Target, a bacterial DUF4258 domain-containing protein: MREVPNQIISLVKDHQVLFSAKARHQLDTGIFDSDDLIHSVLYGQVVKKERDEERAFHYKYTIIGPARSGITIYSCGKIVNLLEKAYFIITFHETR

Starting binder, a 112-residue nanobody (VHH): EVQLVESGGGLVQAGGSLRLSCVASGIDISDHNLAWYRQPPGNERDWVATITPTLTFYADSVKGRFTVSRDNAKNTLYLQMNSLEPEDTATYYCWDSRYKIWGQGTLVTVSS

Computed backbone of the complex, before any changes:
């Protein structure tokens, strides 16, 4: 449960990552960029896994991990399969 | 006055070990996210390791060799450094994420 699933790691390494409108806005106006979020998933740990209310047999992942600077980011995301499979980051914030 | 003070640095031969300490005063750090950074001579400060109340994270370059820990009773953050390499030579700083404060640093020199 603490390791980030290999499927998510692979998607993130291949830059198959999508962002919610809220997450995109935070990236545009905050101190973290998309590479920081990618880093936080790659080197992070899963702290919560919960059923996705919108899709049976799918999960949302809460991951805590370091930005490239080492500042810790809390993010929530899920795997989606639209035109192709991607990791969809729903929300994130700095942890203290 | 709030301070973080690092200690335990020094000169060590490659393959050796050191344990760094970071003692906090004026604040209680027991539930804080804390980190170690290092600044090699002439370079930028690089992230090394982070500890939260429940989790630890490491930069790839130190994973498996360094261990971050804390002793809440002593209000102290530690970095155990094993299998040291010349590339680990740097000034090591502790950092408190909640208050965004740095220590003054402790120099580690690893000779071949």
């Amino acid at each position: 449960m603490r390791e980030v699933p290999n499927q998510i790691i692979s998607l993130v390494k291949d830059h198959q990552v999508l962002f919610s409108a809220k997450a995109r806005h935070q990236l545009d106006t905050g101190i973290f960029d998309s590479d920081d979020l990618i880093h936080s998933v790659l080197y992070g740990q899963v702290v919560k896994k919960e059923r996705d209310e919108e899709r049976a047999f799918h999960y949302k992942y809460t991951i805590i991990g370091p930005a490239r600077s080492g500042i810790t980011i809390y993010s929530c995301g899920k795997i989606v399969n639209l035109l192709e499979k991607a990791y969809f980051i729903i929300t994130f914030h700095e942890t203290r | 006055e709030v301070q973080l003070v690092e200690s335990g640095g020094g000169l060590v031969q490659a393959g050796g070990s050191l344990r760094l300490s970071c003692v906090a005063s004026g604040i209680d750090i027991s539930d804080h996210n804390l980190a170690w950074y290092r600044q090699p001579p002439g370079n930028e400060r690089d992230w090394v390791a982070t500890i939260t109340p429940t989790l630890t994270f490491y930069a790839d370059s130190v994973k498996g060799r360094f261990t971050v820990s804390r002793d809440n009773a002593k209000n102290t953050l530690y970095l155990q450094m094993n299998s040291l390499e010349p590339e680990d030579t740097a000034t090591y700083y502790c950092w408190d994420s909640r208050y965004k404060i740095w220590g003054q640093g402790t120099l580690v020199t690893v000779s071949s």

The site on the target takes in helix residues H39 and Y43, strand residues Q45, V47, I64, G65, P66, G70, I71, T72 and E94, and loop residues M1, G44, R68, S69, T95 and R96. Numbering runs sequentially along each chain rather than by an antibody scheme, and all mutations are in the binder. Every structure and every change in binding here is a computer prediction, with nothing measured at the bench.

Step 1 makes F57→L in CDR2 with W95→S and K100→I in CDR3. The starting design has no reliable placement on the target, so what its residues touch is unknown. The variant underperforms the start in silico. It loses two aromatic rings and a charge, but it is no more clearly placed, and no contact explains the result.

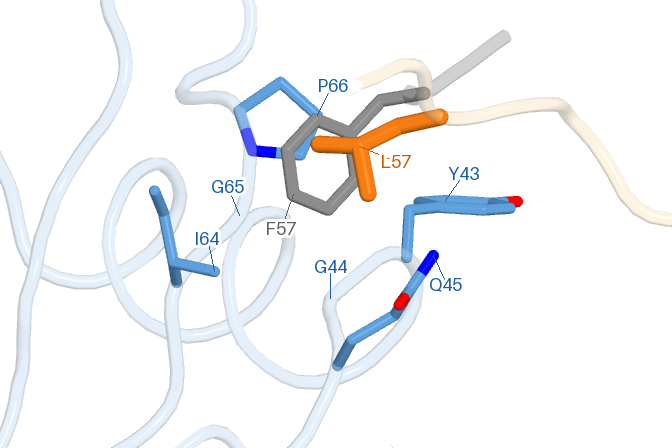
F57→L near target Y43, Q45, I64 and P66, with the old side chain in gray, the new one in orange and target residues in blue. Throughout, dashed lines are the polar contacts of just the one model drawn; the text counts only contacts that most of the models share.

Step 2 returns to the start and tries R98→M alone, trading a positive CDR3 side chain for a hydrophobic one. In silico, this underperforms. With the binding mode unresolved, the arginine's role is unclear.

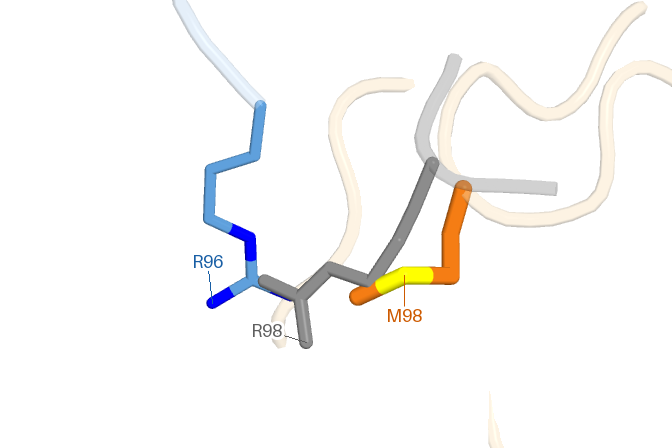
R98→M beside target R96.

Step 3 pairs F57→M with R98→Y, removing a ring from CDR2 and adding one to CDR3. The starting design outperforms the pair in the prediction. There are no trustworthy contacts to separate the two effects.

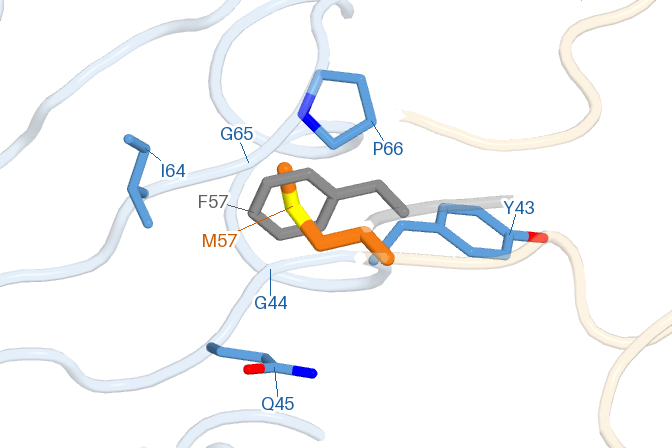
F57→M with target Y43, Q45, I64 and P66.

Step 4 puts an acid into CDR1 with N33→E. The mutant underperforms in silico and its position stays uncertain, so simply adding a negative charge here is no help to the starting sequence.

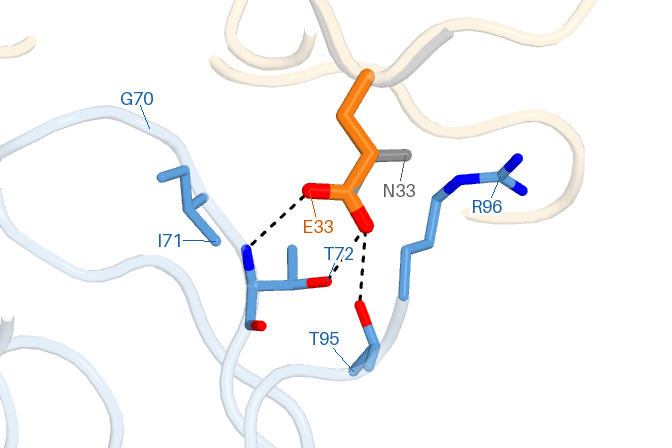
N33→E in an overlay of the two binders, near target T72, T95 and R96.

Step 5 tests F57→N by itself, a small polar amide for an aromatic ring. Computationally it underperforms the start. This suggests that the ring's size or hydrophobicity is useful, though neither structure is dependable enough to show how.

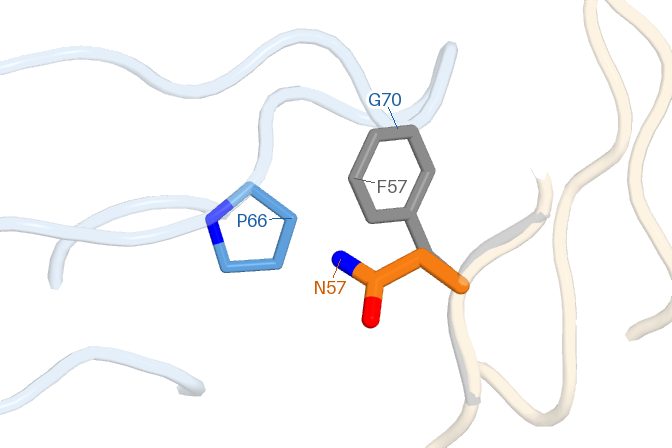
F57→N in an overlay, near target P66 and G70.

Step 6 combines N33→Q, which lengthens the amide, with F57→L, which keeps a hydrophobic side chain. The combination underperforms in silico, without a settled binding mode to say why.

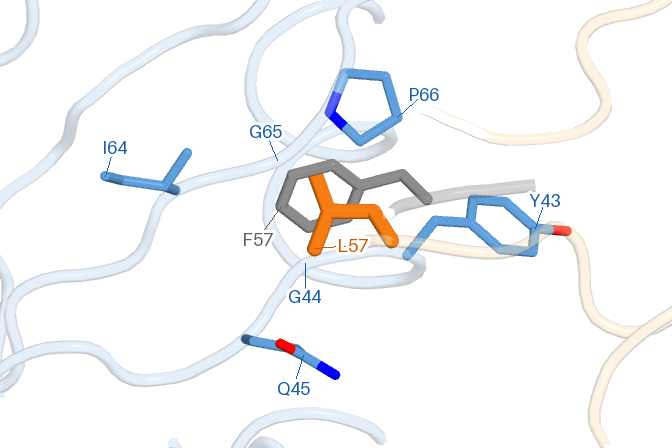
F57→L alongside target G44, Q45, I64 and P66.

Step 7 moves a positive charge from CDR3 to CDR1 through N33→K and K100→Q. The start outperforms this variant in silico. Where the variant sits on the target remains in doubt.

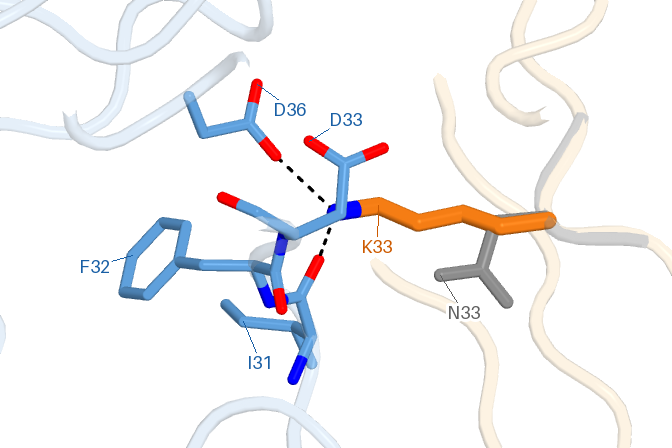
Binder N33→K in an overlay, near the target's I31, F32, D33 and D36.

Step 8 adds arginines to CDR2 and CDR3 with L55→R and S97→R. The prediction has it underperforming the start. It yields no credible interface, so neither arginine can be singled out.

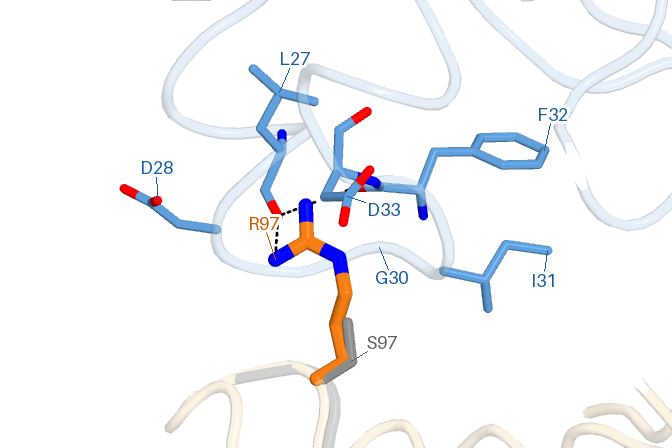
S97→R in an overlay, near the target's L27, D28, F32 and D33.

Step 9 reworks CDR2 with T50→D, T54→N and L55→Y, bringing in an acid, an amide and a ring. The set underperforms in silico, and its uncertain placement offers no explanation. The starting sequence is still the best design so far.

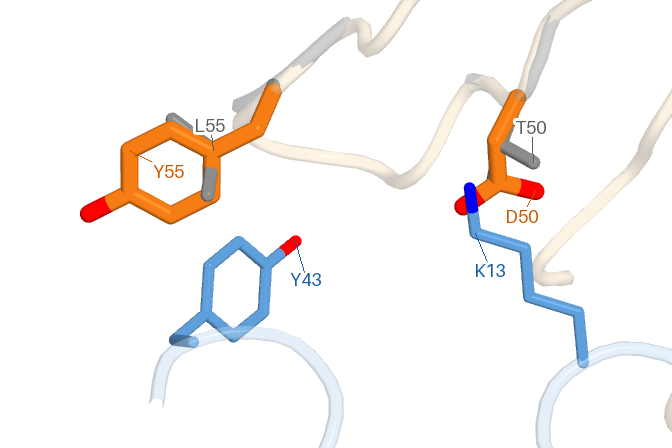
L55→Y and T50→D in an overlay, with target K13 and Y43.

Step 10 makes S97→K in CDR3, where the serine has no assignable partner. This mutant outperforms the start in silico and becomes the best design so far. The nanobody now takes a well-defined position, with K97 forming a salt bridge to target E94. Lysine probably supplies the reach and charge that serine lacks for pairing with this acid. The arginine of step 8 is also long and positive, but it came with L55→R, so either that second mutation or arginine's different shape could account for the contrast.

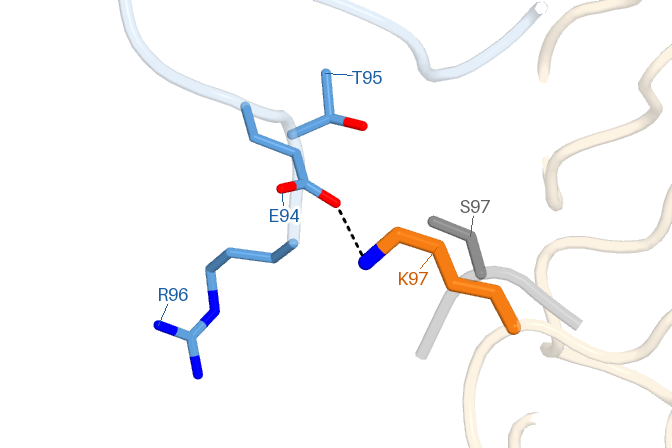
S97→K with target E94, T95 and R96.

Step 11 builds on K97 with N33→R, T56→V and F57→I. Beforehand, N33 only grazes target T95 and R96, the T56 backbone hydrogen-bonds to target Q45, and F57 nestles against target G44, Q45, I64, G65, P66 and T72. The variant underperforms by a wide margin in silico, and the defined binding mode is lost. A branched isoleucine may fit poorly where a flat ring lay over glycines and proline, and R33 may be repelled by target R96. The effects cannot be separated.

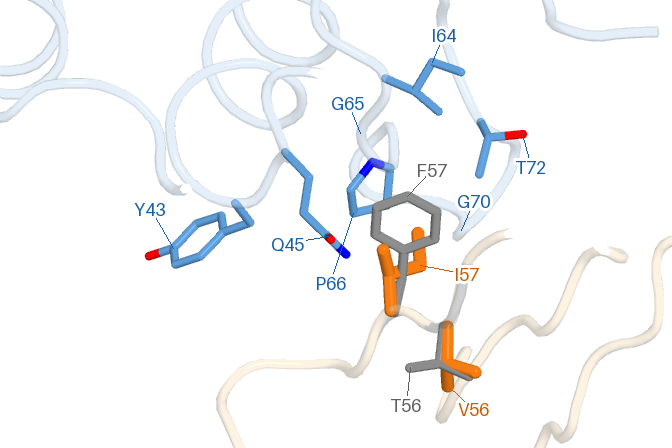
F57→I and T56→V in an overlay, with target Q45, I64, P66 and T72.

Step 12 changes CDR1 of the K97 design with H32→Q, N33→D and L34→V. Of the old residues, only N33 reaches the target, lightly, at T95 and R96. In silico the trio outperforms the best design so far and is carried forward. D33 brushes target T72, T95 and R96, Q32 and V34 make no lasting contact, and K97 gains a hydrogen bond to target T95. A short acid plausibly suits the neighbourhood of target R96. However, D33 is not tested alone, and the longer glutamate did not help in step 4, in the absence of K97.

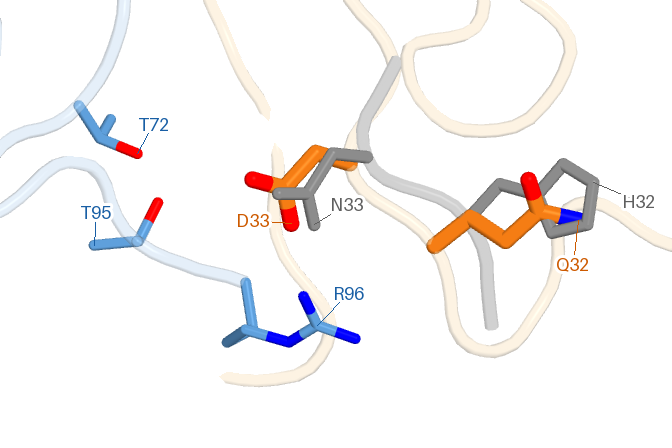
N33→D and H32→Q near target T72, T95 and R96.

Step 13 makes T52→W and P53→E, at CDR2 positions with no consistent target contact. The result outperforms the step 12 design in silico, and both mutations stay. W52 lies against target I64 and T95, while E53 finds no regular partner. The large indole likely spans a gap that threonine cannot, although removing the proline could also alter the loop.

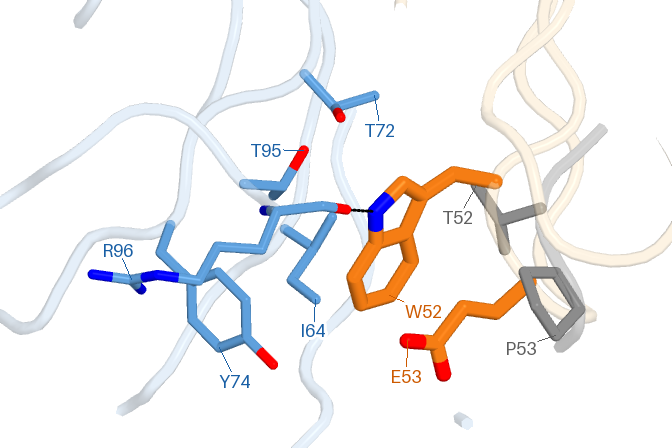
T52→W and P53→E with target I64, T72, Y74, T95 and R96.

Step 14 applies L55→G, T56→G and F57→L. Here L55 rests on target M1 and I64, the T56 backbone bonds to target Q45, and F57 covers the patch around target G65 and P66. This variant heavily underperforms in silico and can no longer be placed reliably. Adjacent glycines probably loosen the segment, just as the loss of the L55 side chain and the F57 ring takes away packing surface.

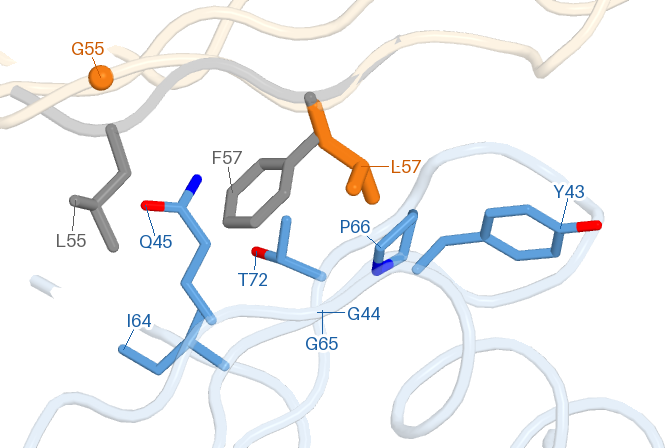
F57→L and L55→G in an overlay, near target Q45, I64, G65 and P66.

Step 15, again from the step 13 design, tries W52→Y and F57→I. The old rings both touch target I64, with W52 extending to target T95 and F57 across its glycine and proline patch. The best design so far greatly outperforms this pair in silico. No dependable interface remains, perhaps because both side chains around target I64 shrink at once. F57→I is shared with step 11, so tyrosine at 52 cannot be judged on its own.

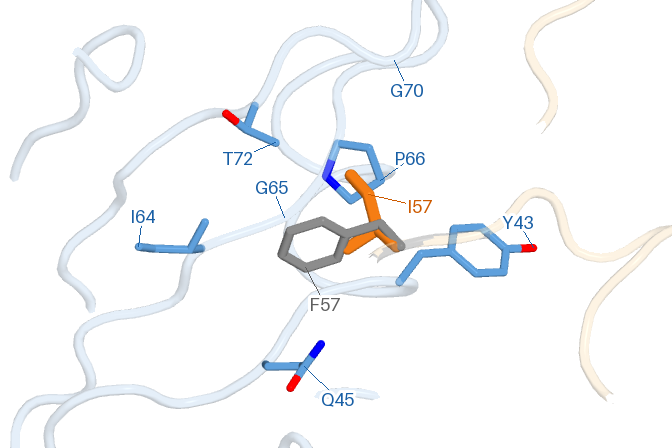
F57→I in an overlay, with target Q45, I64, P66 and T72.

Step 16 touches all three CDRs with D31→H, T56→P and Y99→G. D31 and Y99 have no persistent target partners, and T56 holds target Q45 through its backbone. In silico this design outperforms the step 13 design by a large margin and replaces it as the best design so far. P56 keeps the backbone hydrogen bond, while H31 and G99 make no steady contact. The gains appear elsewhere: Q32 now leans on target R96, and D33 packs against target T72 and hydrogen-bonds to its backbone.

Proline retains a carbonyl that can accept a hydrogen bond, and it may stiffen the stretch between L55 and F57. The other two mutations may let CDR1 settle closer to the target. Both readings are inferences, since none of the three is tested separately.

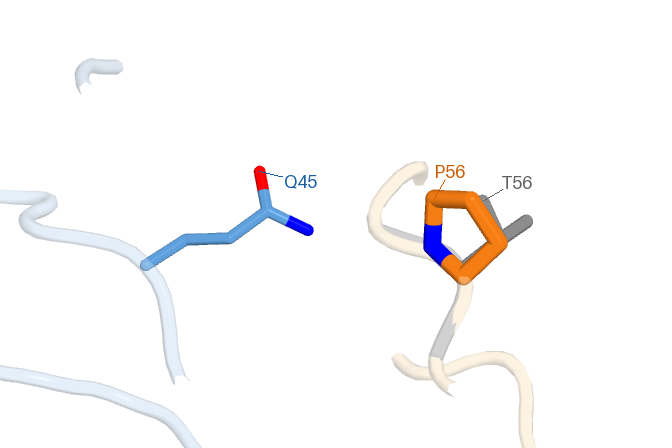
T56→P beside target Q45.

Step 17 introduces two amides, T50→N and W52→Q. In the step 16 design, T50 hydrogen-bonds to the backbone of target G70. W52 sits against target I64 and T95 and also bonds to the backbone of target R96. The pair underperforms sharply in silico, leaving the binding mode uncertain. Glutamine can donate a hydrogen bond but probably cannot replace the indole's broad surface, and asparagine may not reproduce threonine's geometry.

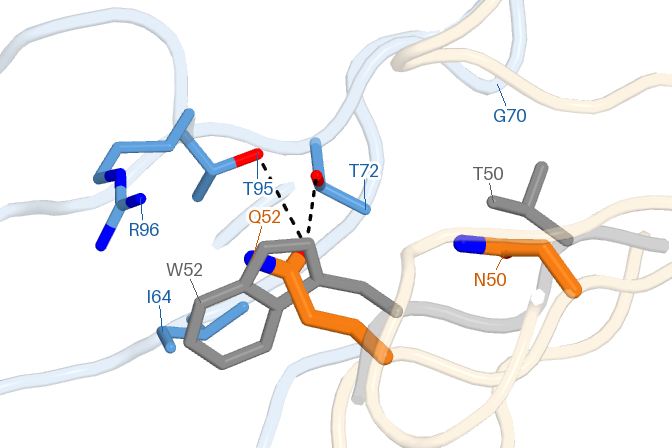
W52→Q and T50→N with target I64, G70, T95 and R96.

Step 18 makes L55→P, F57→Y and W95→I, also on the step 16 design. There L55 touches target M1 and Q45, F57 occupies its usual patch, and W95 rests against target I71. The variant strongly underperforms in silico and has no clear placement. A second consecutive proline could distort CDR2, tyrosine's hydroxyl may lack room, and isoleucine may fall short of target I71. Any of these could be responsible.

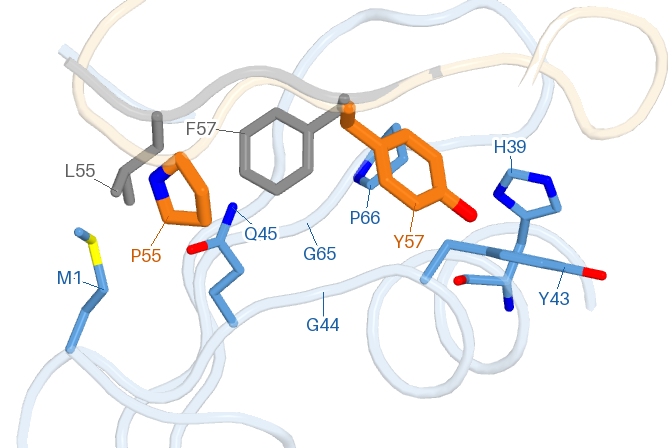
F57→Y and L55→P in an overlay, near target M1, Y43, Q45 and P66.

The best design overall is that of step 16, which far outperforms the start in silico and has a confidently predicted interface. It carries D31→H, H32→Q, N33→D, L34→V, T52→W, P53→E, T56→P, S97→K and Y99→G.

Final sequence: EVQLVESGGGLVQAGGSLRLSCVASGIDISHQDVAWYRQPPGNERDWVATIWETLPFYADSVKGRFTVSRDNAKNTLYLQMNSLEPEDTATYYCWDKRGKIWGQGTLVTVSS

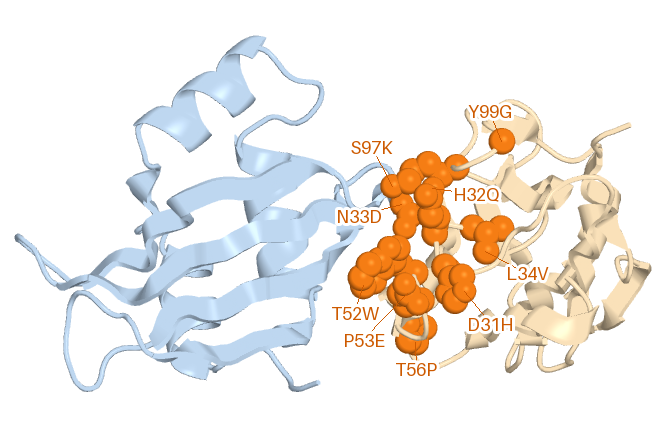
The whole final complex, with the target in pale blue, the binder in pale orange and side chains that differ from the start as orange spheres.

Against this target, the predictions favor a lysine at binder position 97, where it pairs with target E94 and hydrogen-bonds to the side chain and backbone of target T95. This is the only gain traced to a single mutation. In CDR2 they favor broad hydrophobic surfaces: phenylalanine at 57 over target G44, Q45, I64, G65, P66 and T72, tryptophan at 52 against target I64 and T95, and leucine at 55 beside target M1 and Q45.

Polar contacts complete the modelled interface. Threonine at 50 bonds to the backbone of target G70, and a short acid at 33 bonds to both the backbone and side chain of target T72, while glutamine at 32 lies against target R96. Position 56 meets target Q45 through its backbone and accommodates proline. Several other inherited residues also take part: W95 covers target I71, and in the framework W47 lies on target P66, S69 and G70, Y37 bonds to the backbone of target S69, and D60 bonds to target Y43.

The predictions most consistently disfavor replacing F57. Every variant with leucine, isoleucine, methionine, asparagine or tyrosine there underperforms, although only asparagine is tested alone. On the weaker evidence of combined mutations, they also disfavor a positive charge at 33, smaller side chains at 52 or 95, glycines at 55 and 56, and giving up T50 or L55.